Target, a bacterial FeS cluster biogenesis domain-containing protein: MFTLSEAAAAQIKNSAKQSQSEGLPLRIAAKKNVDGSFHYGVGFEDKTKEEDLAFKSHDITILIAPQSIELLNGTEMDFVKMDDGEERFIFKNPNDPSYTAEDNKSEHNL

Starting binder, an antibody Fv: VH: QITLKESGPTLVKPTQTLTLTCTFSGFSSGILVGADSWIRQPPGKALEWLALIDDFDKKLNNPSLKSRLTVTKDTSKNQVVLTMTNMDPVDTATYYCARDKYLSAFEYWGQGTLVTVSS VL: DIQMTQSPSSLSTSVGDRVTITCRASQGIGSWFAWYQQKPGKAPKLLIYEADTLESGVASRFSGSGSGTDFTFTISSLQPEDVATYFCQQSYGGLYTFGQGTKLEIK

Predicted starting complex, target first:
């Protein structure tokens, strides 16, 4: 199941306010490239389809098209402060080789 | 009002490197984004996608051109930059920057800039 | 590489007619598919994304259908301002390819 962290949800609500998109669902897309890497797309959406997976996380309605459901399974979208001081969204996705490889390295650095 | 604008040289000699800049305006700092692409169209011909960079700094180049292409992003300037090496007259085209919609389609396009590659 | 084969290459018809344009992908692409309109000297305009979802601000006479390999674009009643070239586009697998276009004219 896809989830938002509390920090991501707060930042998404702020973004919705700034873009006059309050109350609109958030559409999350993922696709796997030919080299095995992942790309993610995020945006506010005013149209829904019957085949969309729809649910709430932190009072935000999330929409995921069928093509992205498996790719996003087990993912948490987070909003974090990076080492350079910049804040950005990240996807903690166990299906994404880039995240899994980096997570394994970080987990074993004691 | 969201706008994209391509800037750079309109005439380039064969073998030179082309650098194009796409500047985004009208986006608030809180707008969630997908990916930004460069797309070209030779006169009278189909569109050809060149490269993209997303908000997560992931990059992908068209495999037929990938050794010639570099795409970078400067979020502090709201700019995406394309560098294309070893230009040839067949690369004469209108170059567009565009922003995708959920990795599926290009919702916003710049007006395009014609780049002519000629001696 | 996924090729998009668009048909017909050109079409001349009358105001009020129903227009149908088709596009075939060389492999299954689900609904990773869009339609664009392009007028001379202008950037393309997105009409339909995810195969059948109408972009905001686009007239309801435009519609799209299909999934997998076969896609159809329809103008229910052609208007004078619809004279343009129409392109299909796939976005499966992180790559984007466009059809060669259909030039639509009014006779």

Binder residues are marked HC (heavy chain) or LC (light chain) and numbered sequentially along each chain. Unmarked residues belong to the target.

The site centres on the target's strands, where HC Leu32 and HC Phe56 cover a hydrophobic patch formed by Tyr40, Val42, Phe44, Phe89 and Phe91. HC Leu103 lies against Ala29 to Lys31, while LC CDR2 meets a charged loop carrying Asp46, Lys47 and Lys49. The structures are modelled, and every binding effect is a prediction rather than a measurement.

## Mutant 1

What happens on changing HC Lys58 to Glu, HC Leu103 to Thr and LC Glu50 to Tyr? HC Lys58 and LC Glu50 hydrogen-bond to Phe38 and Lys49, respectively. HC Leu103 nestles against Ala29 to Lys31 and His39 to Gly41.

Prediction: Predicted affinity falls sharply, and the starting design stays. The mutant cannot be placed reliably on the target, so its contacts are unknown. Losing a well-packed leucine is one plausible cause.

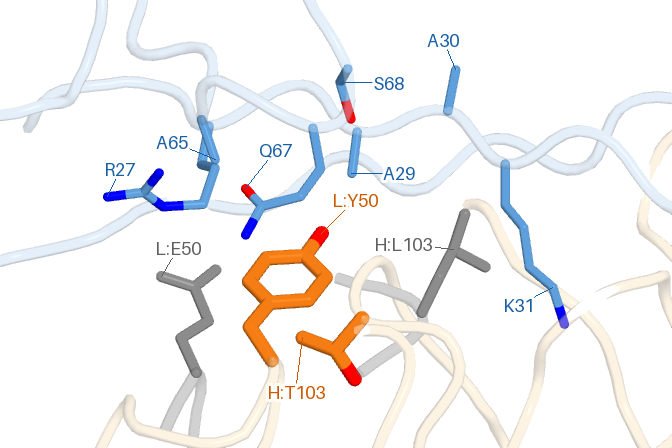
HC Leu103 to Thr and LC Glu50 to Tyr near Ala29, Lys31 and Gln67, with old side chains gray, new ones orange and target residues blue. Throughout, dashed lines are the polar contacts of just the one model drawn; the text goes by what most predictions agree on, which may be fewer bonds.

## Mutant 2

What about HC Lys58 to Arg, LC Tyr49 to Trp and LC Gly93 to Tyr? The old residues hydrogen-bond to the Phe38 backbone, Glu45 and the Val34 backbone, respectively.

Prediction: Predicted affinity rises, making this the best design so far. HC Arg58 keeps the Phe38 bond and adds a salt bridge to Asp96. LC Trp49 rests on Arg27, and LC Tyr93 on Lys32 and Val34. HC Gly30 and HC Leu32 also gain backbone bonds to Phe44 and Val42. Broader aromatic packing and the new polar links may both contribute.

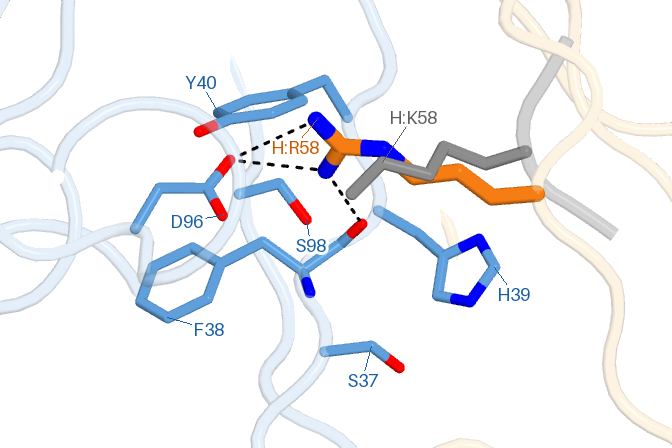
HC Lys58 to Arg, with Phe38, His39 and Asp96.

## Mutant 3

How do HC Gly30 to Ile, LC Trp49 to Lys and LC Ser56 to Asp fare? HC Gly30 pairs with the Phe44 backbone, LC Trp49 lies on Arg27, and LC Ser56 grazes Asp46 and Lys47.

Prediction: Predicted affinity is about level, and the changes are not kept. HC Ile30 preserves the backbone bond, while LC Lys49 and LC Asp56 form salt bridges with Glu45 and Lys47. Those gains may be offset because LC Asp56 sits near the like-charged Asp46 and LC Glu50 loses its bridge to the target's Lys49.

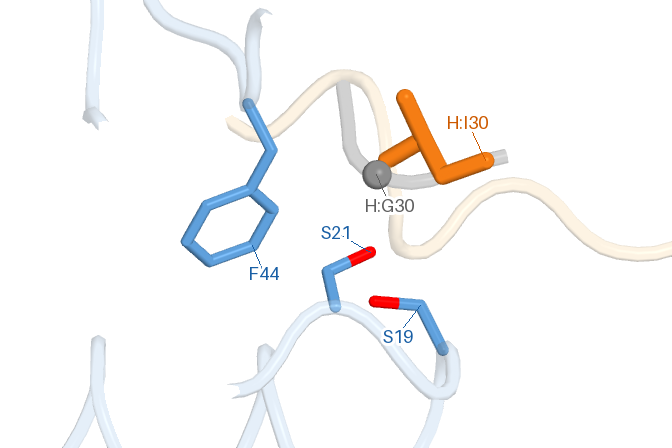
HC Gly30 to Ile, with Ser19, Ser21 and Phe44.

## Mutant 4

What follows from HC Leu32 to Phe, LC Trp32 to Met and LC Glu50 to Asp? HC Leu32 sits among Val42, Phe44 and Phe89, LC Trp32 covers Lys31 and Gln67, and LC Glu50 pairs with Lys49.

Prediction: The mutant is dropped, as predicted affinity falls. HC Phe32 reaches Ile12, Leu26 and Met77, but its loop loses backbone bonds to Val42 and Phe44, suggesting that the ring displaces it. LC Met32 gives up Lys31, while LC Asp50 retains the salt bridge.

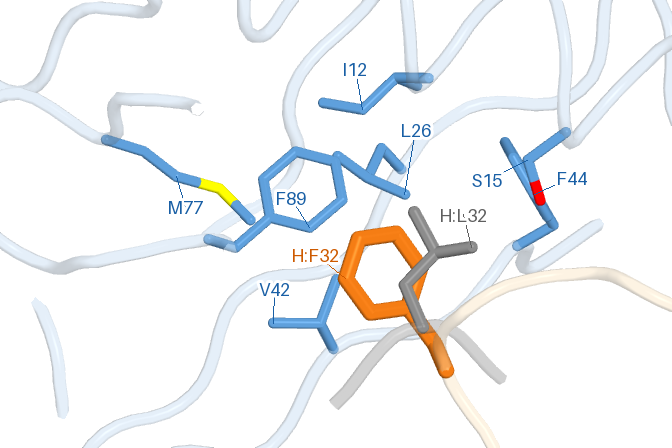
HC Leu32 to Phe, with Ile12, Leu26, Val42 and Met77.

## Mutant 5

What if the changes are LC Trp32 to Asp, LC Thr53 to Gln and LC Ser56 to Tyr? The tryptophan covers Lys31 and Gln67, the threonine hydrogen-bonds to Lys49, and the serine skims Asp46 and Lys47.

Prediction: Predicted affinity falls, so mutant 2 stands. LC Asp32 only brushes Gln67, LC Gln53 meets Lys49 without the hydrogen bond, and LC Tyr56 finds no lasting partner. A small acid probably cannot replace the tryptophan's broad face.

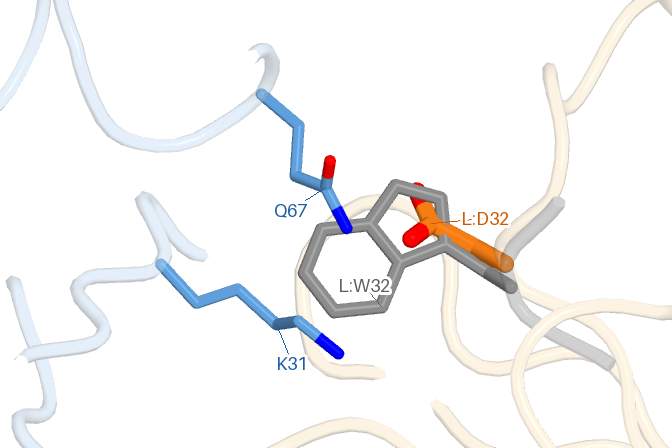
LC Trp32 to Asp, with Lys31 and Gln67.

## Mutant 6

What do HC Val33 to Met, HC Asp54 to Met and LC Leu54 to Tyr bring? HC Val33 touches Tyr40, Val42, Phe89 and Phe91, HC Asp54 hydrogen-bonds to His39, and the LC Leu54 backbone bonds to Lys47.

Prediction: There is a large fall in predicted affinity, and nothing is kept. HC Met33 loses Tyr40, Phe91 and the backbone bond to Val42. HC Met54 touches His39 and Tyr40 without hydrogen bonding, while LC Tyr54 keeps its bond. The methionines therefore seem the likelier cause.

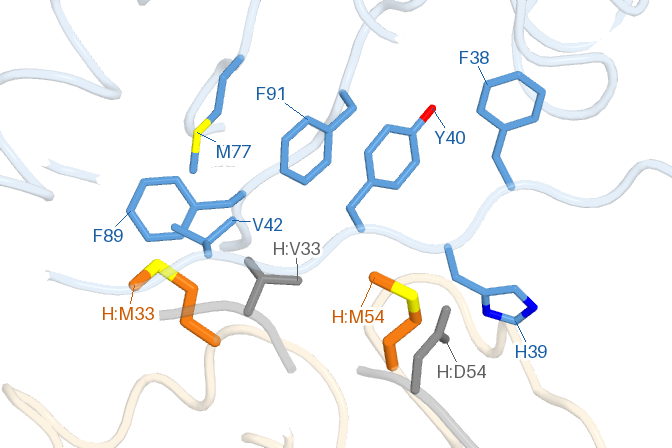
HC Val33 to Met and HC Asp54 to Met, with His39, Tyr40, Val42 and Phe89.

## Mutant 7

How about HC Leu32 to Ile with LC Glu50 to Leu? The original leucine contacts Val42, Phe44 and Phe89, and the glutamate holds Lys49 through a salt bridge and a backbone bond.

Prediction: Predicted affinity falls, and both changes are discarded. HC Ile32 keeps those contacts and adds Ile12, but neighbouring HC Val33 loses Phe89 and Phe91. LC Leu50 scarcely reaches Lys49. Disturbed packing, the missing charge or both could be responsible.

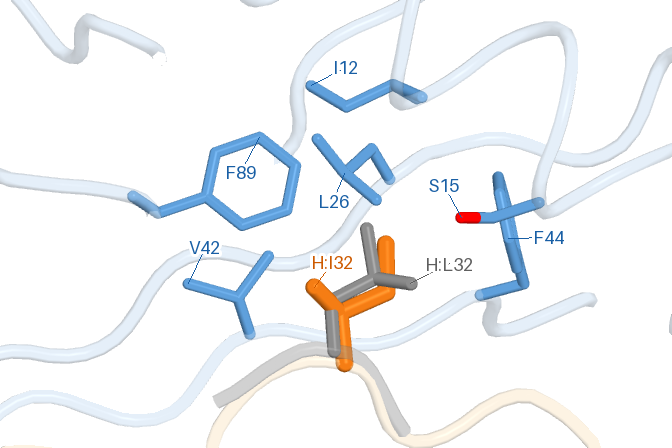
HC Leu32 to Ile, with Ile12, Val42, Phe44 and Phe89.

## Mutant 8

What comes of HC Asp54 to Phe, HC Arg58 to Leu and LC Glu50 to Trp? HC Asp54 bonds to His39, HC Arg58 to Phe38 and Asp96, and LC Glu50 to Lys49.

Prediction: Predicted affinity falls steeply, leaving mutant 2 in place. HC Phe54 and HC Leu58 lean on His39, and LC Trp50 lies against Arg27, Ala29, Ala65 and Gln67. This packing apparently cannot make up for the lost polar links, which also include a salt bridge from HC Lys101 to Glu45.

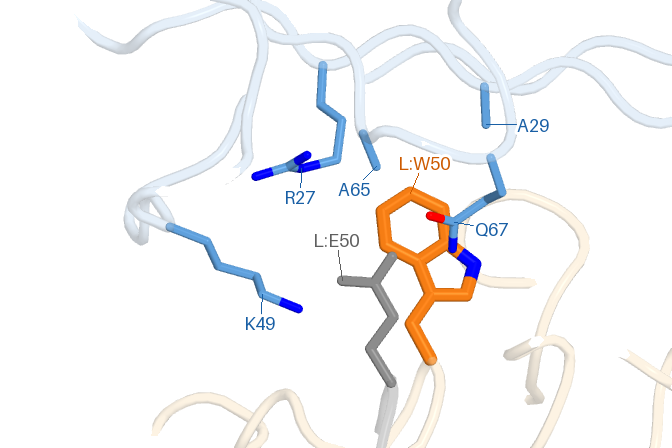
LC Glu50 to Trp, with Arg27, Lys49, Ala65 and Gln67.

## Mutant 9

What is the effect of HC Leu32 to Phe, HC Leu60 to Thr and LC Gly94 to Arg? HC Leu32 occupies the hydrophobic patch, HC Leu60 touches Asn33, and LC Gly94 grazes Lys31 and Asn33.

Prediction: Predicted affinity falls, and the mutant is set aside. LC Arg94 bonds to Asn33 and His39, which HC Thr60 only skims. HC Phe32 moves to Gly43, and HC Ile31 takes up Ile12, Leu26 and Phe44. The rearrangement may be costly, since HC Gly30 loses its backbone bond and HC Val33 some packing.

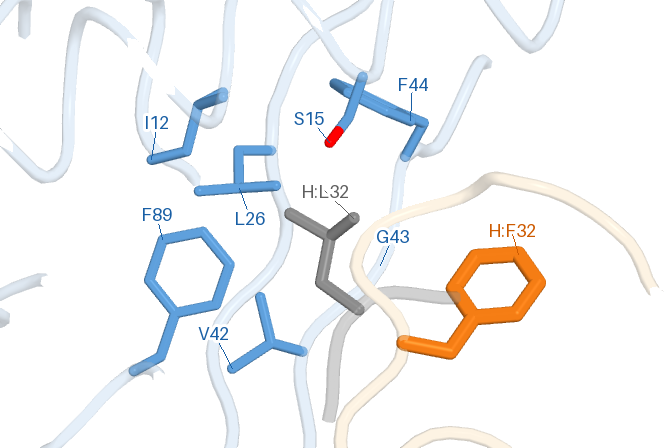
HC Leu32 to Phe, with Val42, Gly43, Phe44 and Phe89.

## Mutant 10

Where do HC Phe56 to Tyr and HC Arg58 to Ser lead? The phenylalanine rests on Phe89 and Phe91, and the arginine bonds to Phe38 and Asp96.

Prediction: This becomes the best design so far, with a rise in predicted affinity. HC Tyr56 keeps the aromatic packing, adds Arg88 and hydrogen-bonds to the Phe89 backbone. HC Leu103 regains Gly41. These gains may outweigh the bonds surrendered by HC Ser58, which only brushes His39.

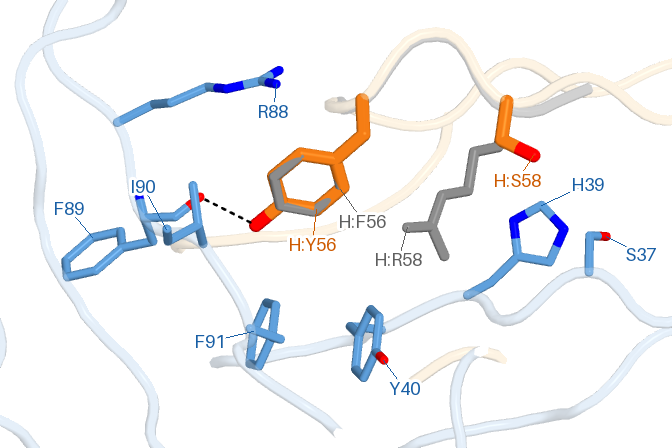
HC Phe56 to Tyr and HC Arg58 to Ser, with His39, Arg88, Phe89 and Phe91.

## Mutant 11

What happens with HC Leu32 to Ile and LC Tyr96 to Trp? The leucine now touches Ser15, Val42, Phe44 and Phe89, while the tyrosine just reaches Lys31.

Prediction: Predicted affinity falls, so mutant 10 stays. HC Ile32 exchanges Ser15 for Ile12, and LC Trp96 remains peripheral. These small contact differences do not explain the fall.

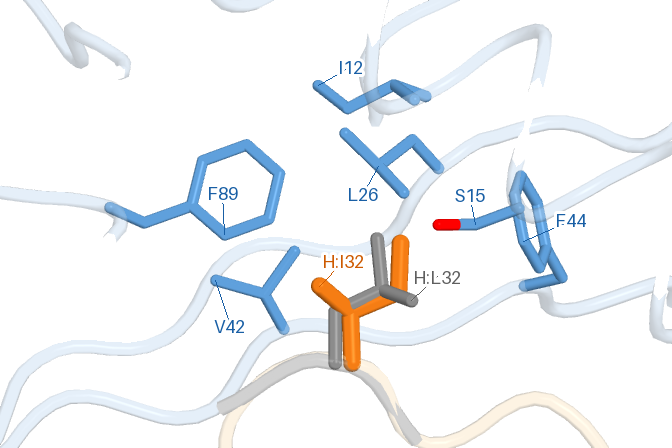
HC Leu32 to Ile, with Ile12, Ser15, Val42 and Phe44.

## Mutant 12

How does the design respond to HC Gly34 to Ser, HC Leu60 to His and LC Glu50 to Asp? The glycine grazes Tyr40, the leucine touches Asn33, and the glutamate pairs with Lys49.

Prediction: Predicted affinity is essentially unchanged, and the changes are not carried forward. HC Ser34 stays marginal, HC His60 hydrogen-bonds to Asn33 and Ser37, and LC Asp50 keeps the salt bridge and bonds to Gln67. HC Tyr56 loses Arg88. The new hydrogen bonds may do little more than replace bonds to water.

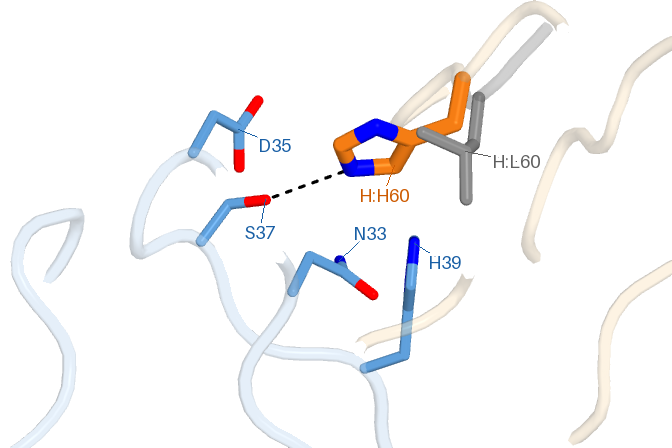
HC Leu60 to His, with Asn33, Ser37 and His39.

## Mutant 13

What results from HC Val33 to Ile, HC Tyr56 to Phe and LC Tyr93 to Gly? HC Val33 sits on the hydrophobic patch, HC Tyr56 contacts Arg88, Phe89 and Phe91, and LC Tyr93 covers Val34.

Prediction: Predicted affinity falls, and the set is dropped. HC Ile33 keeps Val42, Phe89 and Phe91, but HC Phe56 and HC Leu32 both lose Phe89, and LC Gly93 makes only glancing contact. Removing the tyrosines plausibly costs useful packing and a hydrogen bond.

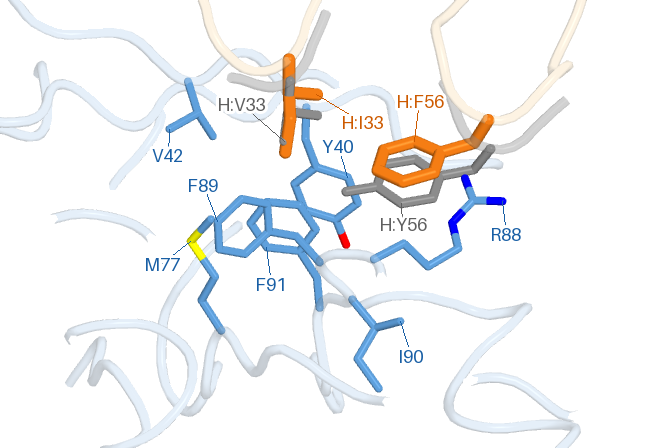
HC Val33 to Ile and HC Tyr56 to Phe, with Val42, Arg88, Phe89 and Phe91.

## Mutant 14

What about HC Ser29 to Leu, HC Ile31 to Leu and HC Lys59 to Tyr? The serine skims Ser19, the isoleucine skims Val42 and Gly43, and the lysine has no stable target partner.

Prediction: Mutant 10 remains the best design so far, as predicted affinity falls. HC Leu31 grazes Ser15 and Phe89, and the other new residues make no lasting contact. HC Tyr102 gains a bond to Glu45, but HC Leu32 loses Phe89, hinting at an indirect effect on loop shape.

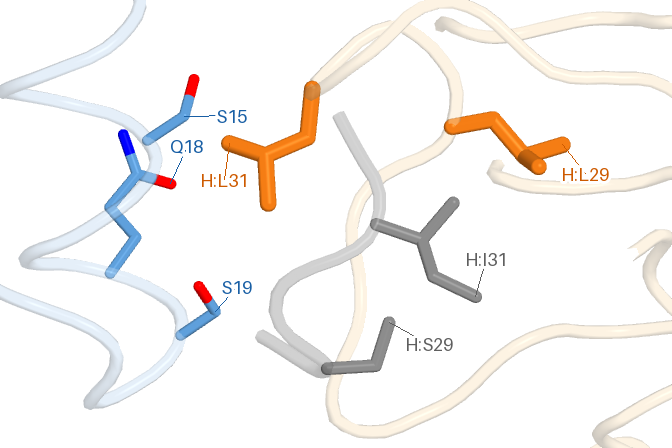
HC Ile31 to Leu and HC Ser29 to Leu near Ser15, Gln18 and Ser19, with the old binder overlaid on the new pose.

## Mutant 15

How do HC Gly30 to Ser, HC Val33 to Ile and HC Asp54 to Tyr fare? The glycine pairs with the Phe44 backbone, the valine sits on the hydrophobic patch, and the aspartate hydrogen-bonds to His39.

Prediction: Predicted affinity rises, and the changes are kept. HC Ser30 adds packing against Phe44, and HC Ile33 holds Val42, Phe89 and Phe91, both with backbone bonds intact. HC Tyr54 rests on His39, while HC Tyr56 shifts its hydrogen bonding from Phe89 to His39 and the Tyr40 backbone. A closer fit around His39 may contribute, though no change is tested alone.

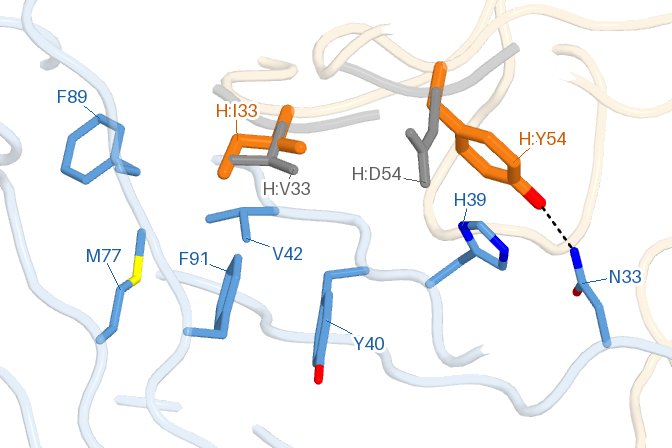
HC Val33 to Ile and HC Asp54 to Tyr, with His39, Val42, Phe89 and Phe91.

## Which design is best overall?

Mutant 15 is best, with predicted affinity far above that of the starting design. It carries HC Ser30, HC Ile33, HC Tyr54, HC Tyr56, HC Ser58, LC Trp49 and LC Tyr93.

Final sequence: VH: QITLKESGPTLVKPTQTLTLTCTFSGFSSSILIGADSWIRQPPGKALEWLALIYDYDSKLNNPSLKSRLTVTKDTSKNQVVLTMTNMDPVDTATYYCARDKYLSAFEYWGQGTLVTVSS VL: DIQMTQSPSSLSTSVGDRVTITCRASQGIGSWFAWYQQKPGKAPKLLIWEADTLESGVASRFSGSGSGTDFTFTISSLQPEDVATYFCQQSYYGLYTFGQGTKLEIK

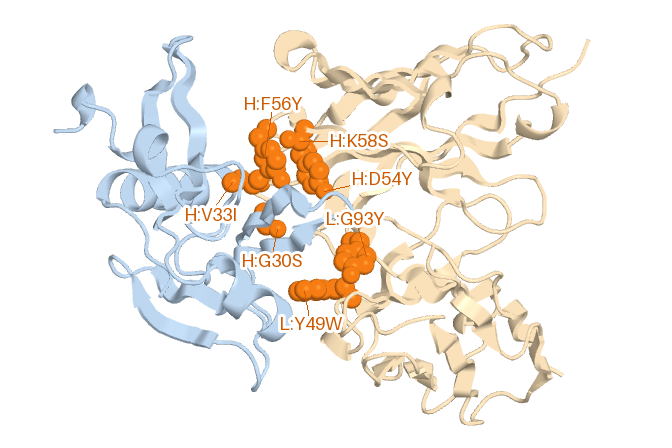
The whole final complex, with the target pale blue, the binder pale orange and side chains that differ from the start as orange spheres.

## What does this target want from a binder?

Because changes come in groups, preferences at single positions are inferences. The predictions favor an HC CDR1 whose backbone pairs with Val42 and Phe44, with HC Leu32 and a branched residue such as HC Ile33 on the hydrophobic patch. They also favor rings that can pack and hydrogen-bond around His39, as with HC Tyr54 and HC Tyr56, and aromatic cover from LC Trp32 on Lys31, LC Trp49 on Arg27 and LC Tyr93 on Val34. HC Tyr102 and HC Leu103 anchor the centre, while complementary charges suit Glu45 and Lys49.

The predictions disfavor replacing HC Leu32 with Phe or Ile, shrinking LC Trp32, and exchanging LC Glu50 for a bulky uncharged residue. HC Thr103, HC Met33, HC Met54 and HC Phe54 each appear only in a mutant whose predicted affinity falls sharply. Extra polar contacts at the rim show little predicted benefit when they come at the expense of existing packing or backbone bonds.